Engineer: The target is a NusB/RsmB/TIM44 domain-containing protein from unclassified Alphaproteobacteria, possibly just one domain of it: MVGSGQLNKDITLARISSIQGLYELEICGADDSKTMFDIINHRYEDNLDPKDTLPDKGMLGILIEGVSSNKSELDRIVSLCLDGDKSIQNIDILLLIILRAGVYELTSLNTPKPVVIDEYVKVTKSFYLGKEGGFVNGVLDKIGSNLPSIKEKFSVSG

The starting binder is a nanobody: EVQLVESGGGLVQPGGSLRLSCAASGSIYGIISSAWYRQAPGKGRELVAGIKNILSTNYADSVKGRFTISRDNAKNTLYLQMNSLRPEDTAVYYCAFEVYLDYSGRAELYWGQGTLVTVSS

Predicted complex (target, then binder):
């Protein structure tokens, strides 16, 4: 049940919708993830057709709250796995937000790595027409493969 | 549904060391935070050290530089390395995990039963 739900269209829509909410939090300077969750959720409820799939409310909430409250930690992880001259400061903010969400799901949630990569490539393709999906694939794959060494670099004593 | 099993407490002399472990079992979708608290006789329960997500750690001022918190996510096990122990560290130590059991968005907080640490000559 939970495993098949990870491949469900309403969970994929929750991932996509969370990126919209996280982008609005970032750009508009909103401080309240619960308010953003309510705004995003209401947008889908206002357009109900019985045949339409809605984003899963639970997953939407988990992603908006989890990513927004762990932004600096997620950025540190992303920056360790960017190639060449790429940095947090020179990649598109929407693409960075997608990476933050993927990393959060890889590191804090029990979603299998292949599912995370496949889903965030789909998320990327819902926002971009180019080859950004391949970039997201590469970065998330590198992070997932290197999690133990990443965690060791950030172990902190009191 | 989730159970926390604590171990590692005991009697130790001042200046000594102990390592506490807390193994979380059961179905966990995600860990929001995990922490060690302590309660000395006649006192309230206080935070000792915590991990939010993977990397964000915080420590009570009284234990900074002496205690180290860590978590093995593959085993869902939280550790507290306690060095340079002092008599005022004497307390029952409790672990706590705040988790998502599934992707419904419902967070649940679980506590262990506690393990006694006594620092005494």
């Amino acid at each position: 049940m939970v495993g098949s739900g990870q491949l469900n269209k309403d969970i994929t829509l929750a991932r996509i919708s969370s990126i919209q909410g996280l982008y609005e939090l970032e750009i508009c300077g909103a401080d309240d993830s619960k308010t953003m969750f309510d705004i995003i959720n209401h947008r889908y409820e206002d357009n109900l057709d019985p045949k339409d799939t809605l984003p899963d409310k639970g997953m939407l909430g988990i992603l908006i709250e989890g990513v927004s409250s762990n932004k600096s930690e997620l950025d540190r992880i992303v920056s360790l796995c960017l190639d060449g001259d790429k940095s947090i400061q020179n990649i598109d903010i929407l693409l960075l937000i997608i990476l933050r969400a993927g990393v959060y799901e890889l590191t804090s949630l029990n979603t299998p790595k292949p599912v995370v990569i496949d889903e965030y490539v789909k998320v990327t393709k819902s926002f971009y027409l180019g080859k950004e999906g391949g970039f997201v694939n590469g970065v998330l794959d590198k992070i997932g493969s290197n999690l133990p060494s990443i965690k060791e670099k950030f172990s902190v004593s009191g | 549904e989730v159970q926390l099993v604590e171990s590692g407490g005991g009697l130790v002399q001042p200046g000594g060391s102990l390592r506490l472990s807390c193994a979380a079992s059961g179905s966990i979708y995600g860990i929001i935070s995990s922490a060690w608290y302590r309660q000395a006789p006649g006192k309230g329960r206080e935070l000792v050290a915590g991990i939010k997500n993977i990397l964000s750690t915080n420590y009570a001022d009284s234990v900074k530089g002496r205690f180290t918190i860590s978590r093995d996510n593959a085993k869902n096990t939280l550790y507290l390395q306690m060095n340079s122990l002092r008599p005022e560290d004497t307390a029952v130590y409790y672990c706590a995990f705040e988790v998502y059991l599934d992707y419904s968005g419902r967070a649940e907080l679980y506590w262990g039963q506690g393990t006694l640490v006594t620092v005494s000559s």

How does it sit?

Analyst: Every structure and outcome here is a model's prediction, untested by experiment. Numbering runs sequentially along each chain, not by an antibody scheme. CDR1 and CDR3 cover target Met59 and Ile62, while CDR2 lies against the helix bearing target Glu73. CDR2 and the neighboring framework also meet the target's C-terminal tail.

Engineer: What does N53R do? Binder Asn53 rests against target Asn70 and Glu73 and hydrogen-bonds to Ser108.

Analyst: Predicted binding is essentially unchanged, so the working design stays. Arginine retains only the Asn70 contact, suggesting that asparagine's hydrogen bond is dispensable.

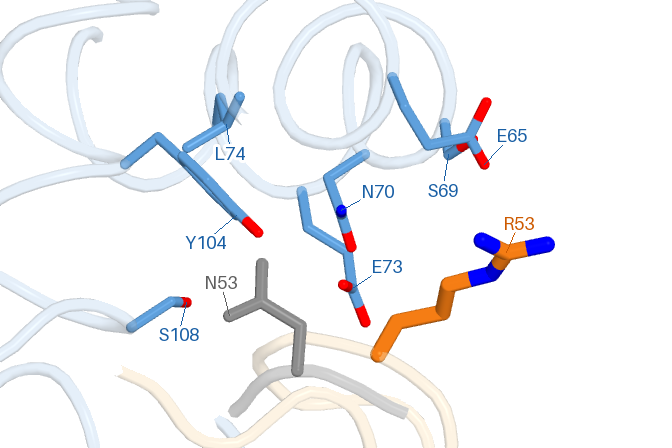
N53R near target Asn70, Glu73 and Ser108, with the old side chain gray, the new one orange and target residues blue. Each close-up shows one of several predicted models, with close polar atoms joined by dashes; the description keeps to bonds found in a majority of the models.

Engineer: And Y29S/N53L/Y100K? Besides Asn53, it replaces binder Tyr29, which covers target Met59, Ile62 and Leu109, and Tyr100, which also meets Ile62.

Analyst: The variant is a much poorer predicted binder, with no reliable placement. Stripping both rings from a hydrophobic patch is a plausible cause, though the edits can't be separated.

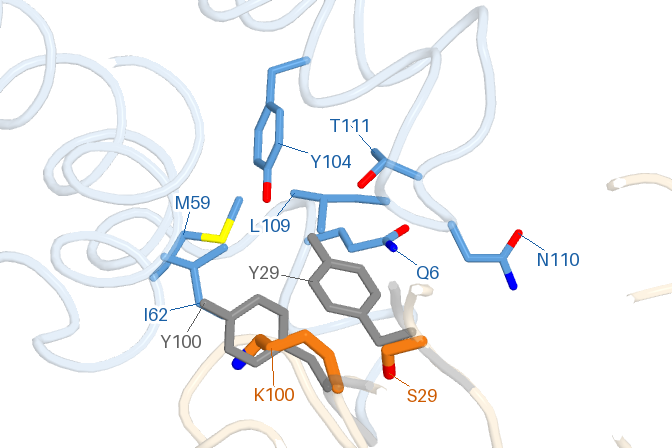
Y29S and Y100K overlaid on the earlier pose, near target Met59, Ile62 and Leu109.

Engineer: What about K52R/T57P/Y100E? Binder Lys52 grazes target Ser69 and Asn70, Thr57 has no stable contact, and Tyr100 leans on Ile62.

Analyst: This is expected to hurt badly, and the docking becomes uncertain. Glutamate would put charge beside nonpolar Ile62, and proline could distort CDR2.

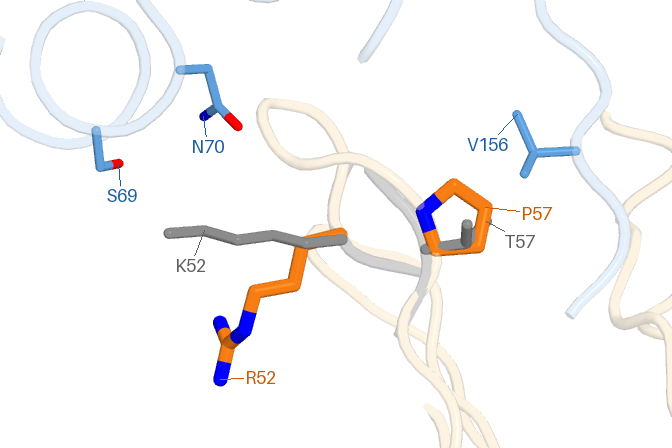
K52R and T57P overlaid on the earlier pose, near target Ser69, Asn70 and Val156.

Engineer: How does Y29F fare? Besides its ring packing, binder Tyr29 hydrogen-bonds to target Thr111 and pairs backbones with Asn110.

Analyst: It is predicted to improve binding and becomes the working design. Phenylalanine keeps the packing and backbone bond but loses the Thr111 bond, so the ring seems to be what matters. Elsewhere, binder Leu55 reaches target Lys151, and binder Asn73 bonds to the backbone of target Thr107.

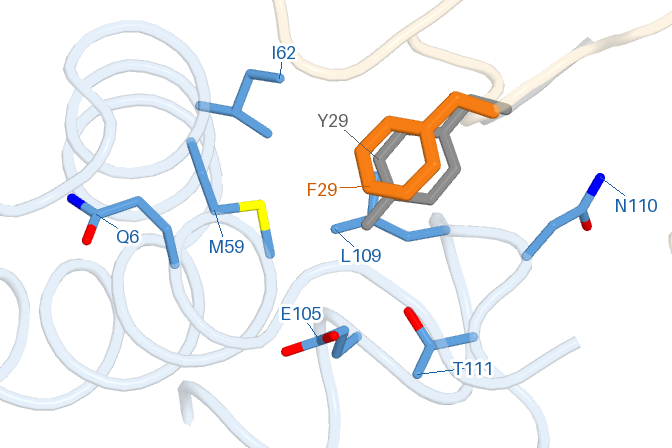
Y29F among target Met59, Ile62, Leu109 and Thr111.

Engineer: What comes of N53G/L55I/G105W? Binder Asn53 now touches target Asn70. Leu55 meets Ile77, Lys151 and Phe154, with a backbone bond to Glu73, and Gly105 skims Gly58 and Ile62.

Analyst: The result is a far better predicted binder, and all three edits carry forward. Binder Trp105 spreads over target Phe37, Gly58, Gly61, Ile62 and Glu65, hydrogen-bonding to Glu65 and the Gly61 backbone. Ile55 holds target Glu73 and Phe154, while Gly53 makes little contact. The target's glycines probably leave room for a broad ring to lie against the helix, though tryptophan's contribution isn't isolated.

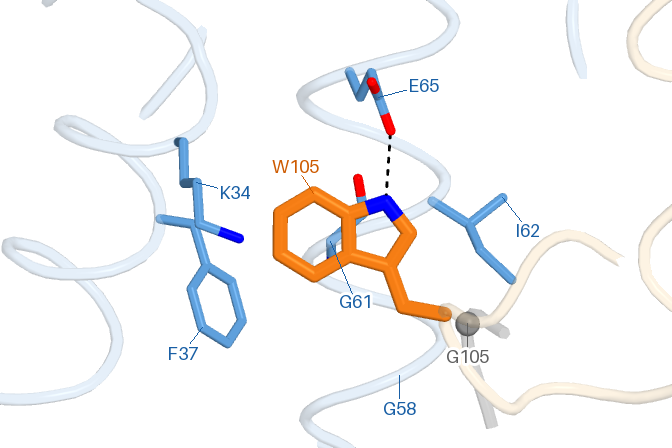
G105W beside target Phe37, Gly58, Gly61, Ile62 and Glu65.

Engineer: And G53T, where binder Gly53 only brushes target Asn70 and Glu73?

Analyst: That is expected to hurt, so glycine stays. Threonine merely grazes Asn70. The contacts explain little, but a beta-branched residue may suit this turn less well.

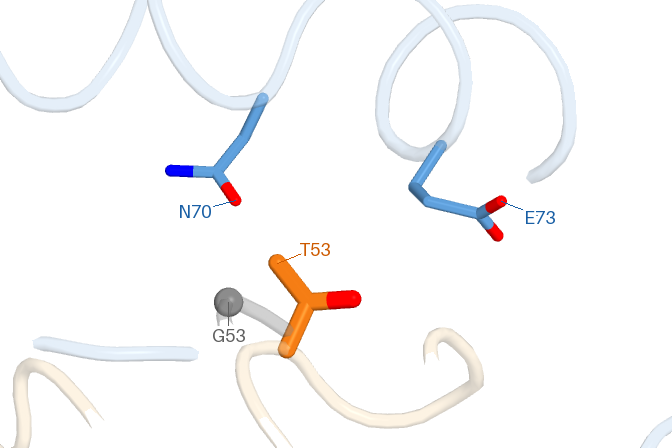
G53T beside target Asn70 and Glu73.

Engineer: What about S56Y/Y103M/E108K? Binder Ser56 bonds to target Glu73 through side chain and backbone. Tyr103 lies on Ile11 and Met59, with a backbone bond to the latter, and Glu108 has no lasting contact.

Analyst: Together they are predicted to improve binding, and they join the working design. Binder Tyr56 keeps the backbone bond and packs against target Glu73 and Phe154. Met103 retains the packing without the backbone bond, and Lys108 stays off the interface. Binder Ile54 and Ile55 gain contacts as some framework contacts with the tail disappear. Fuller CDR2 packing may explain the gain.

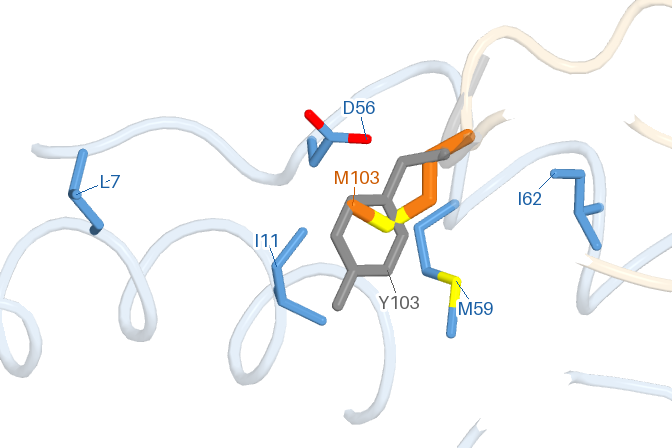
Y103M near target Ile11, Met59 and Ile62.

Engineer: How about F29K/I54V/T57I? Binder Phe29 covers the target's Met59 patch, Ile54 nestles among Asn70, Glu73, Leu74 and Thr107, and Thr57 skims Phe154 and Val156.

Analyst: The variant is predicted to impair binding severely, leaving no dependable pose. Lysine brings charge to a greasy surface and valine shortens a well-packed side chain, so either could contribute.

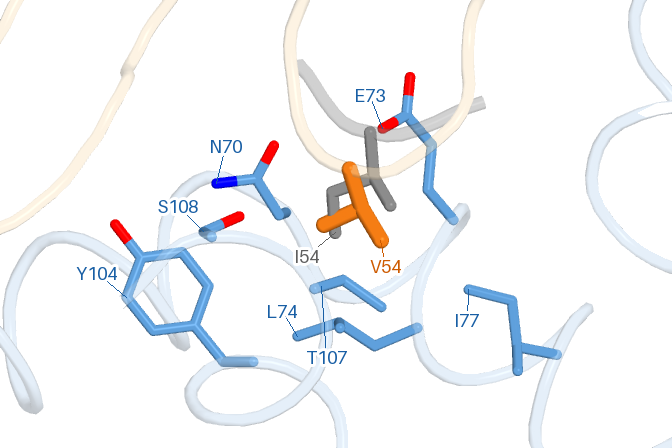
I54V among target Asn70, Glu73, Leu74 and Thr107.

Engineer: What does Y100F do? Binder Tyr100 sits on target Ile62 and now hydrogen-bonds to Glu65.

Analyst: It gives a poorer predicted binder and is dropped. The ring still meets Ile62, but the Glu65 bond is gone. This hydroxyl appears useful, probably because it donates to a carboxylate.

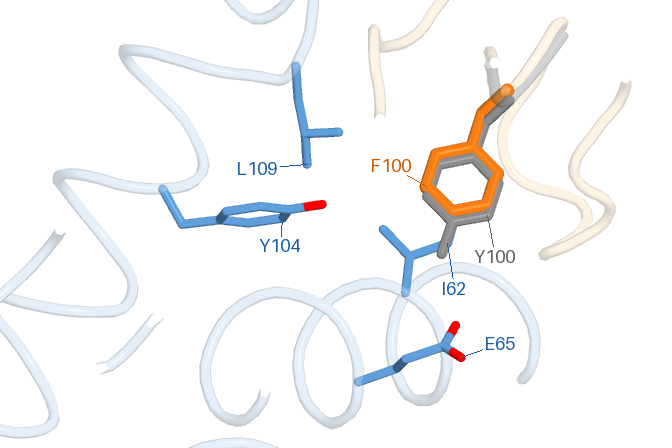
Y100F beside target Ile62 and Glu65.

Engineer: And I54T? Binder Ile54 occupies the hollow by target Leu74 and Thr107, its backbone bonded to Glu73.

Analyst: That edit alone is expected to hurt greatly, and no convincing complex emerges. Threonine keeps the branching but is smaller and polar, so the site likely needs isoleucine's nonpolar bulk.

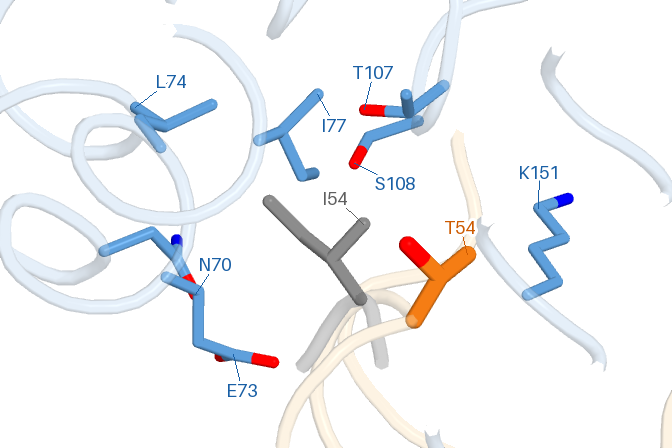
I54T overlaid on the earlier pose, near target Glu73, Leu74 and Thr107.

Engineer: What of F29W/I54L/Y56L? Binder Phe29 is on the target's Met59 patch, Ile54 is by Leu74, and Tyr56 is against Glu73 and Phe154.

Analyst: This is a far poorer predicted binder, although it still docks. Trp29 preserves the old contacts. Leu54 trades target Asn70 and Leu74 for Ile77 and Lys151, and Leu56 hardly reaches Glu73. Binder Asn73 also loses its bond to target Thr107. The disturbance centers on CDR2, suggesting that shape matters there as well as hydrophobicity.

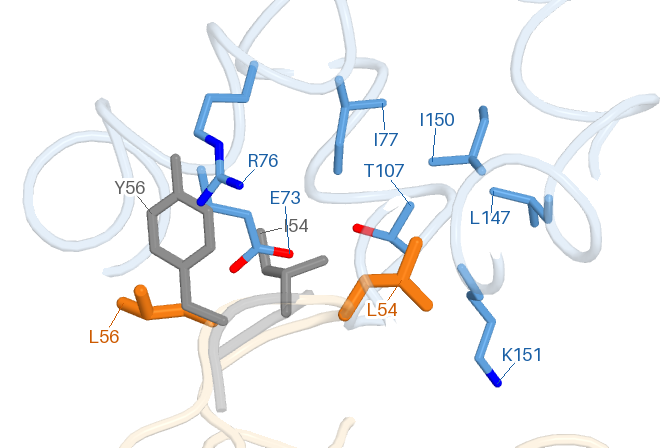
I54L and Y56L near target Glu73, Ile77, Thr107 and Lys151.

Engineer: How does F29Y/Y59W/L101P fare? Binder Phe29 covers target Met59, Ile62 and Leu109, Tyr59 lies on Ser157 and Gly158, and Leu101 has no consistent partner.

Analyst: The combination is expected to help and becomes the working design. Tyr29 matches phenylalanine's contacts, and Pro101 stays clear of the target. Trp59 packs against target Val156 and Ser157, while the backbones of binder Gly65, Arg66 and Phe67 bond to Ser157. The larger ring may settle the tail against the framework, or proline may stiffen CDR3. Tyrosine's return needn't be a benefit itself.

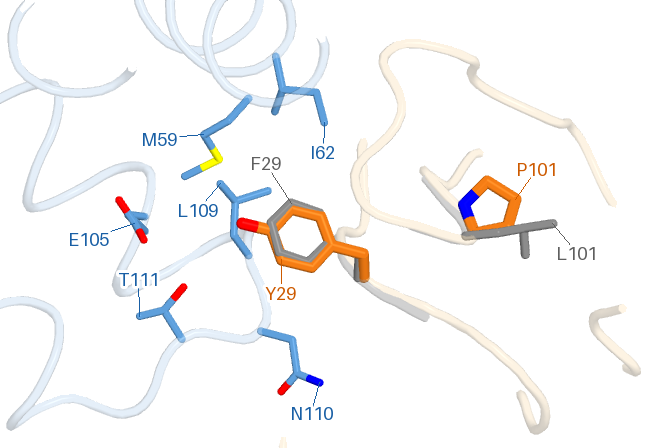
F29Y and L101P with target Met59, Ile62, Leu109 and Asn110.

Engineer: And Y29N/I54V/Y56R? Binder Tyr29 covers the target's Met59 patch, Ile54 now reaches Ile77 as well as Leu74, and Tyr56 spans Ser72, Glu73, Arg76 and Phe154.

Analyst: It is predicted to impair binding sharply, with no trustworthy placement. Nonpolar surface shrinks at each position, and the new arginine might be repelled by target Arg76.

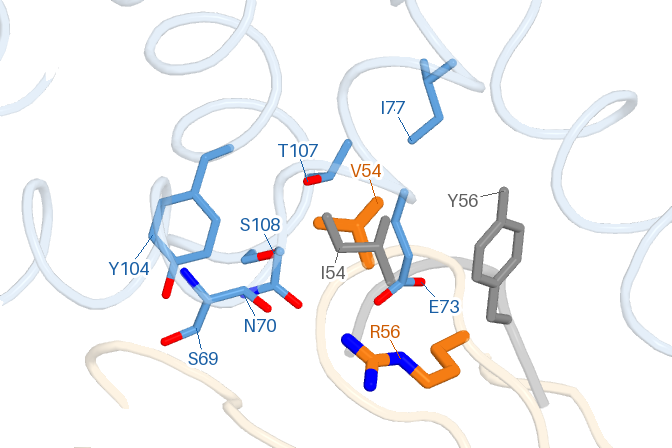
I54V and Y56R overlaid on the earlier pose, near target Asn70, Glu73 and Ile77.

Engineer: What about G30S/Y100F/W105Q? Binder Gly30 brushes target Ser108 and Leu109. Tyr100 and Trp105 both meet Ile62 and bond to Glu65, with Trp105 extending to Lys34 and Phe37.

Analyst: A much poorer predicted binder results, without a settled pose. Y100F is already unfavorable alone, and glutamine probably adds to the loss because it can't cover what the indole does.

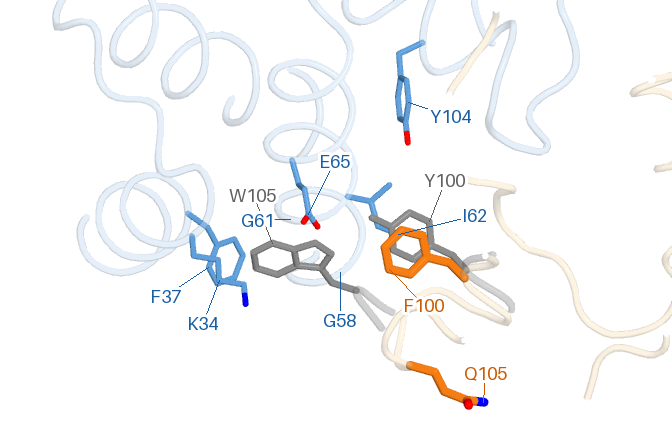
W105Q and Y100F overlaid on the earlier pose, near target Phe37, Gly61, Ile62 and Glu65.

Engineer: How about Y29S/G53D/I55L? Binder Tyr29 lies on the target's Met59 patch, Gly53 skims Asn70 and Glu73, and Ile55 contacts Glu73, Ile77, Ile150, Lys151 and Phe154.

Analyst: These are expected to hurt considerably, and the binding mode is unresolved. Earlier designs accommodate Leu55, so likelier causes are the missing ring or an aspartate near target Glu73.

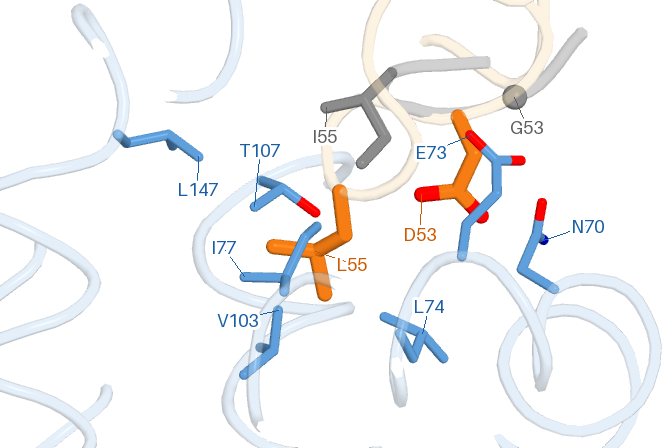
I55L and G53D overlaid on the earlier pose, near target Asn70, Glu73 and Ile77.

Engineer: What does Y56S/W59Y/L109D do? Binder Tyr56 spans target Ser72, Glu73, Arg76 and Phe154, Trp59 rests on Val156 and Ser157, and binder Leu109 has no steady partner.

Analyst: It is predicted to impair binding, so it isn't kept. Ser56 regains its side-chain bond to target Glu73 but gives up the ring's packing. Tyr59 shifts to Ser157 and Gly158, and Asp109 stays off the interface. Binder Ile54 loses target Ile77, and Ile55 loses Lys151. Larger rings may support their neighbors, though the blame can't be divided.

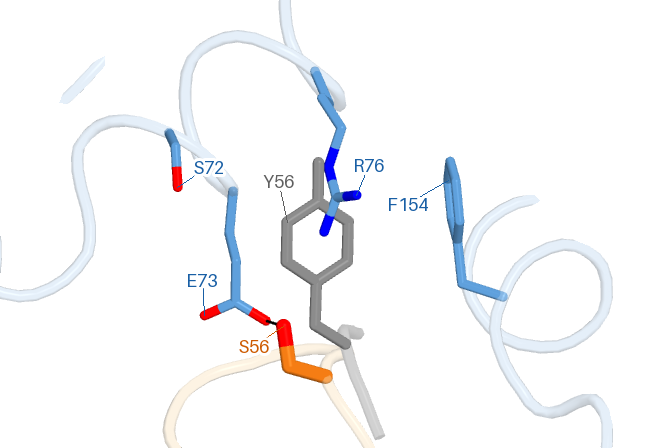
Y56S beside target Ser72, Glu73, Arg76 and Phe154.

Engineer: And I31N/G53A/I54Y? Binder Ile31 pairs backbones with target Ser108, Gly53 grazes Asn70 and Glu73, and Ile54 fills the Leu74 hollow.

Analyst: The variant is a far poorer predicted binder and can't be placed with confidence. Tyrosine may overfill the hollow, although the other edits could also disturb the loops.

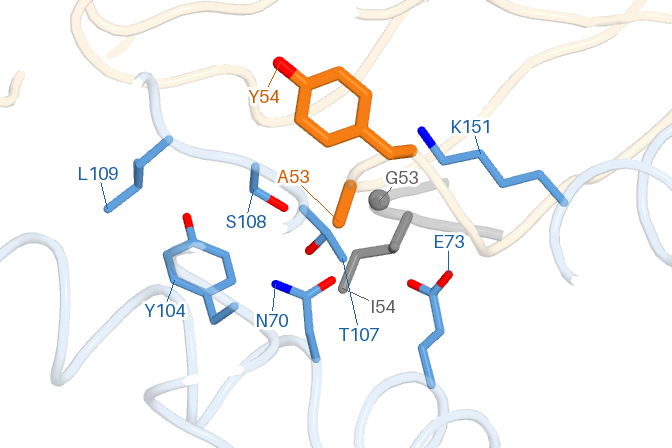
I54Y and G53A overlaid on the earlier pose, near target Asn70, Glu73 and Thr107.

Engineer: What about I55H? Binder Ile55 tucks against target Ile77, Ile150, Lys151 and Phe154, its backbone bonded to Glu73.

Analyst: It is expected to hurt badly, leaving no credible pose. A flat, polar imidazole probably fits poorly in a largely nonpolar groove that accepts leucine or isoleucine.

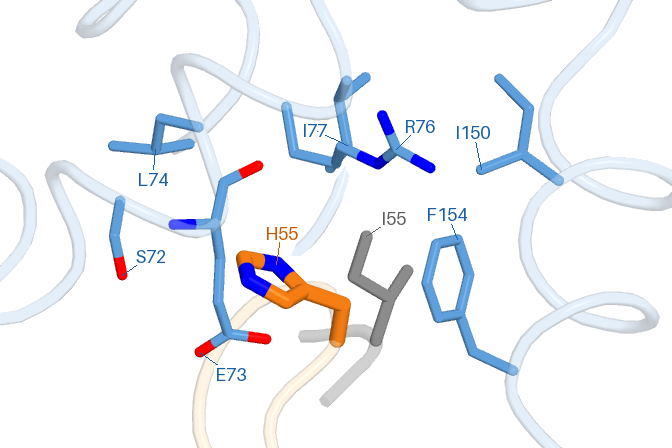
I55H overlaid on the earlier pose, near target Glu73, Ile77, Ile150 and Phe154.

Engineer: Which design is best overall?

Analyst: The working design reached with F29Y/Y59W/L101P. It is a far better predicted binder than the start, with a confidently modelled interface, and its net edits are N53G/L55I/S56Y/Y59W/L101P/Y103M/G105W/E108K.

Its sequence is: EVQLVESGGGLVQPGGSLRLSCAASGSIYGIISSAWYRQAPGKGRELVAGIKGIIYTNWADSVKGRFTISRDNAKNTLYLQMNSLRPEDTAVYYCAFEVYPDMSWRAKLYWGQGTLVTVSS

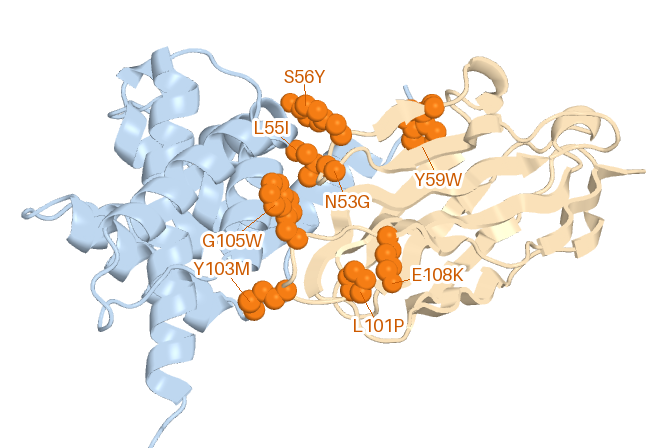
The final complex, with the target pale blue, the binder pale orange and side chains that differ from the start as orange spheres.

Engineer: So what does this target want from a binder?

Analyst: The predictions favor branched, nonpolar side chains at binder positions 54 and 55, best represented by isoleucine, against target Leu74, Ile77 and Phe154. Their backbones bond to target Glu73, with Tyr56 packing alongside and glycine preferred over threonine at 53.

Around target Met59 and Ile62, they favor phenylalanine or tyrosine at binder position 29, tyrosine at 100 with its hydroxyl on Glu65, and tryptophan at 105 across the glycine-bearing helix. Binder Trp59 and the nearby framework hold the target's tail. Support for the rings at 56, 59 and 105 comes only from combined edits.

The clearest things to avoid are polar replacements at binder positions 54 and 55 and loss of the Tyr100 hydroxyl. Combined edits also argue against reshaping Ile54 or swapping the interface rings for small or charged side chains.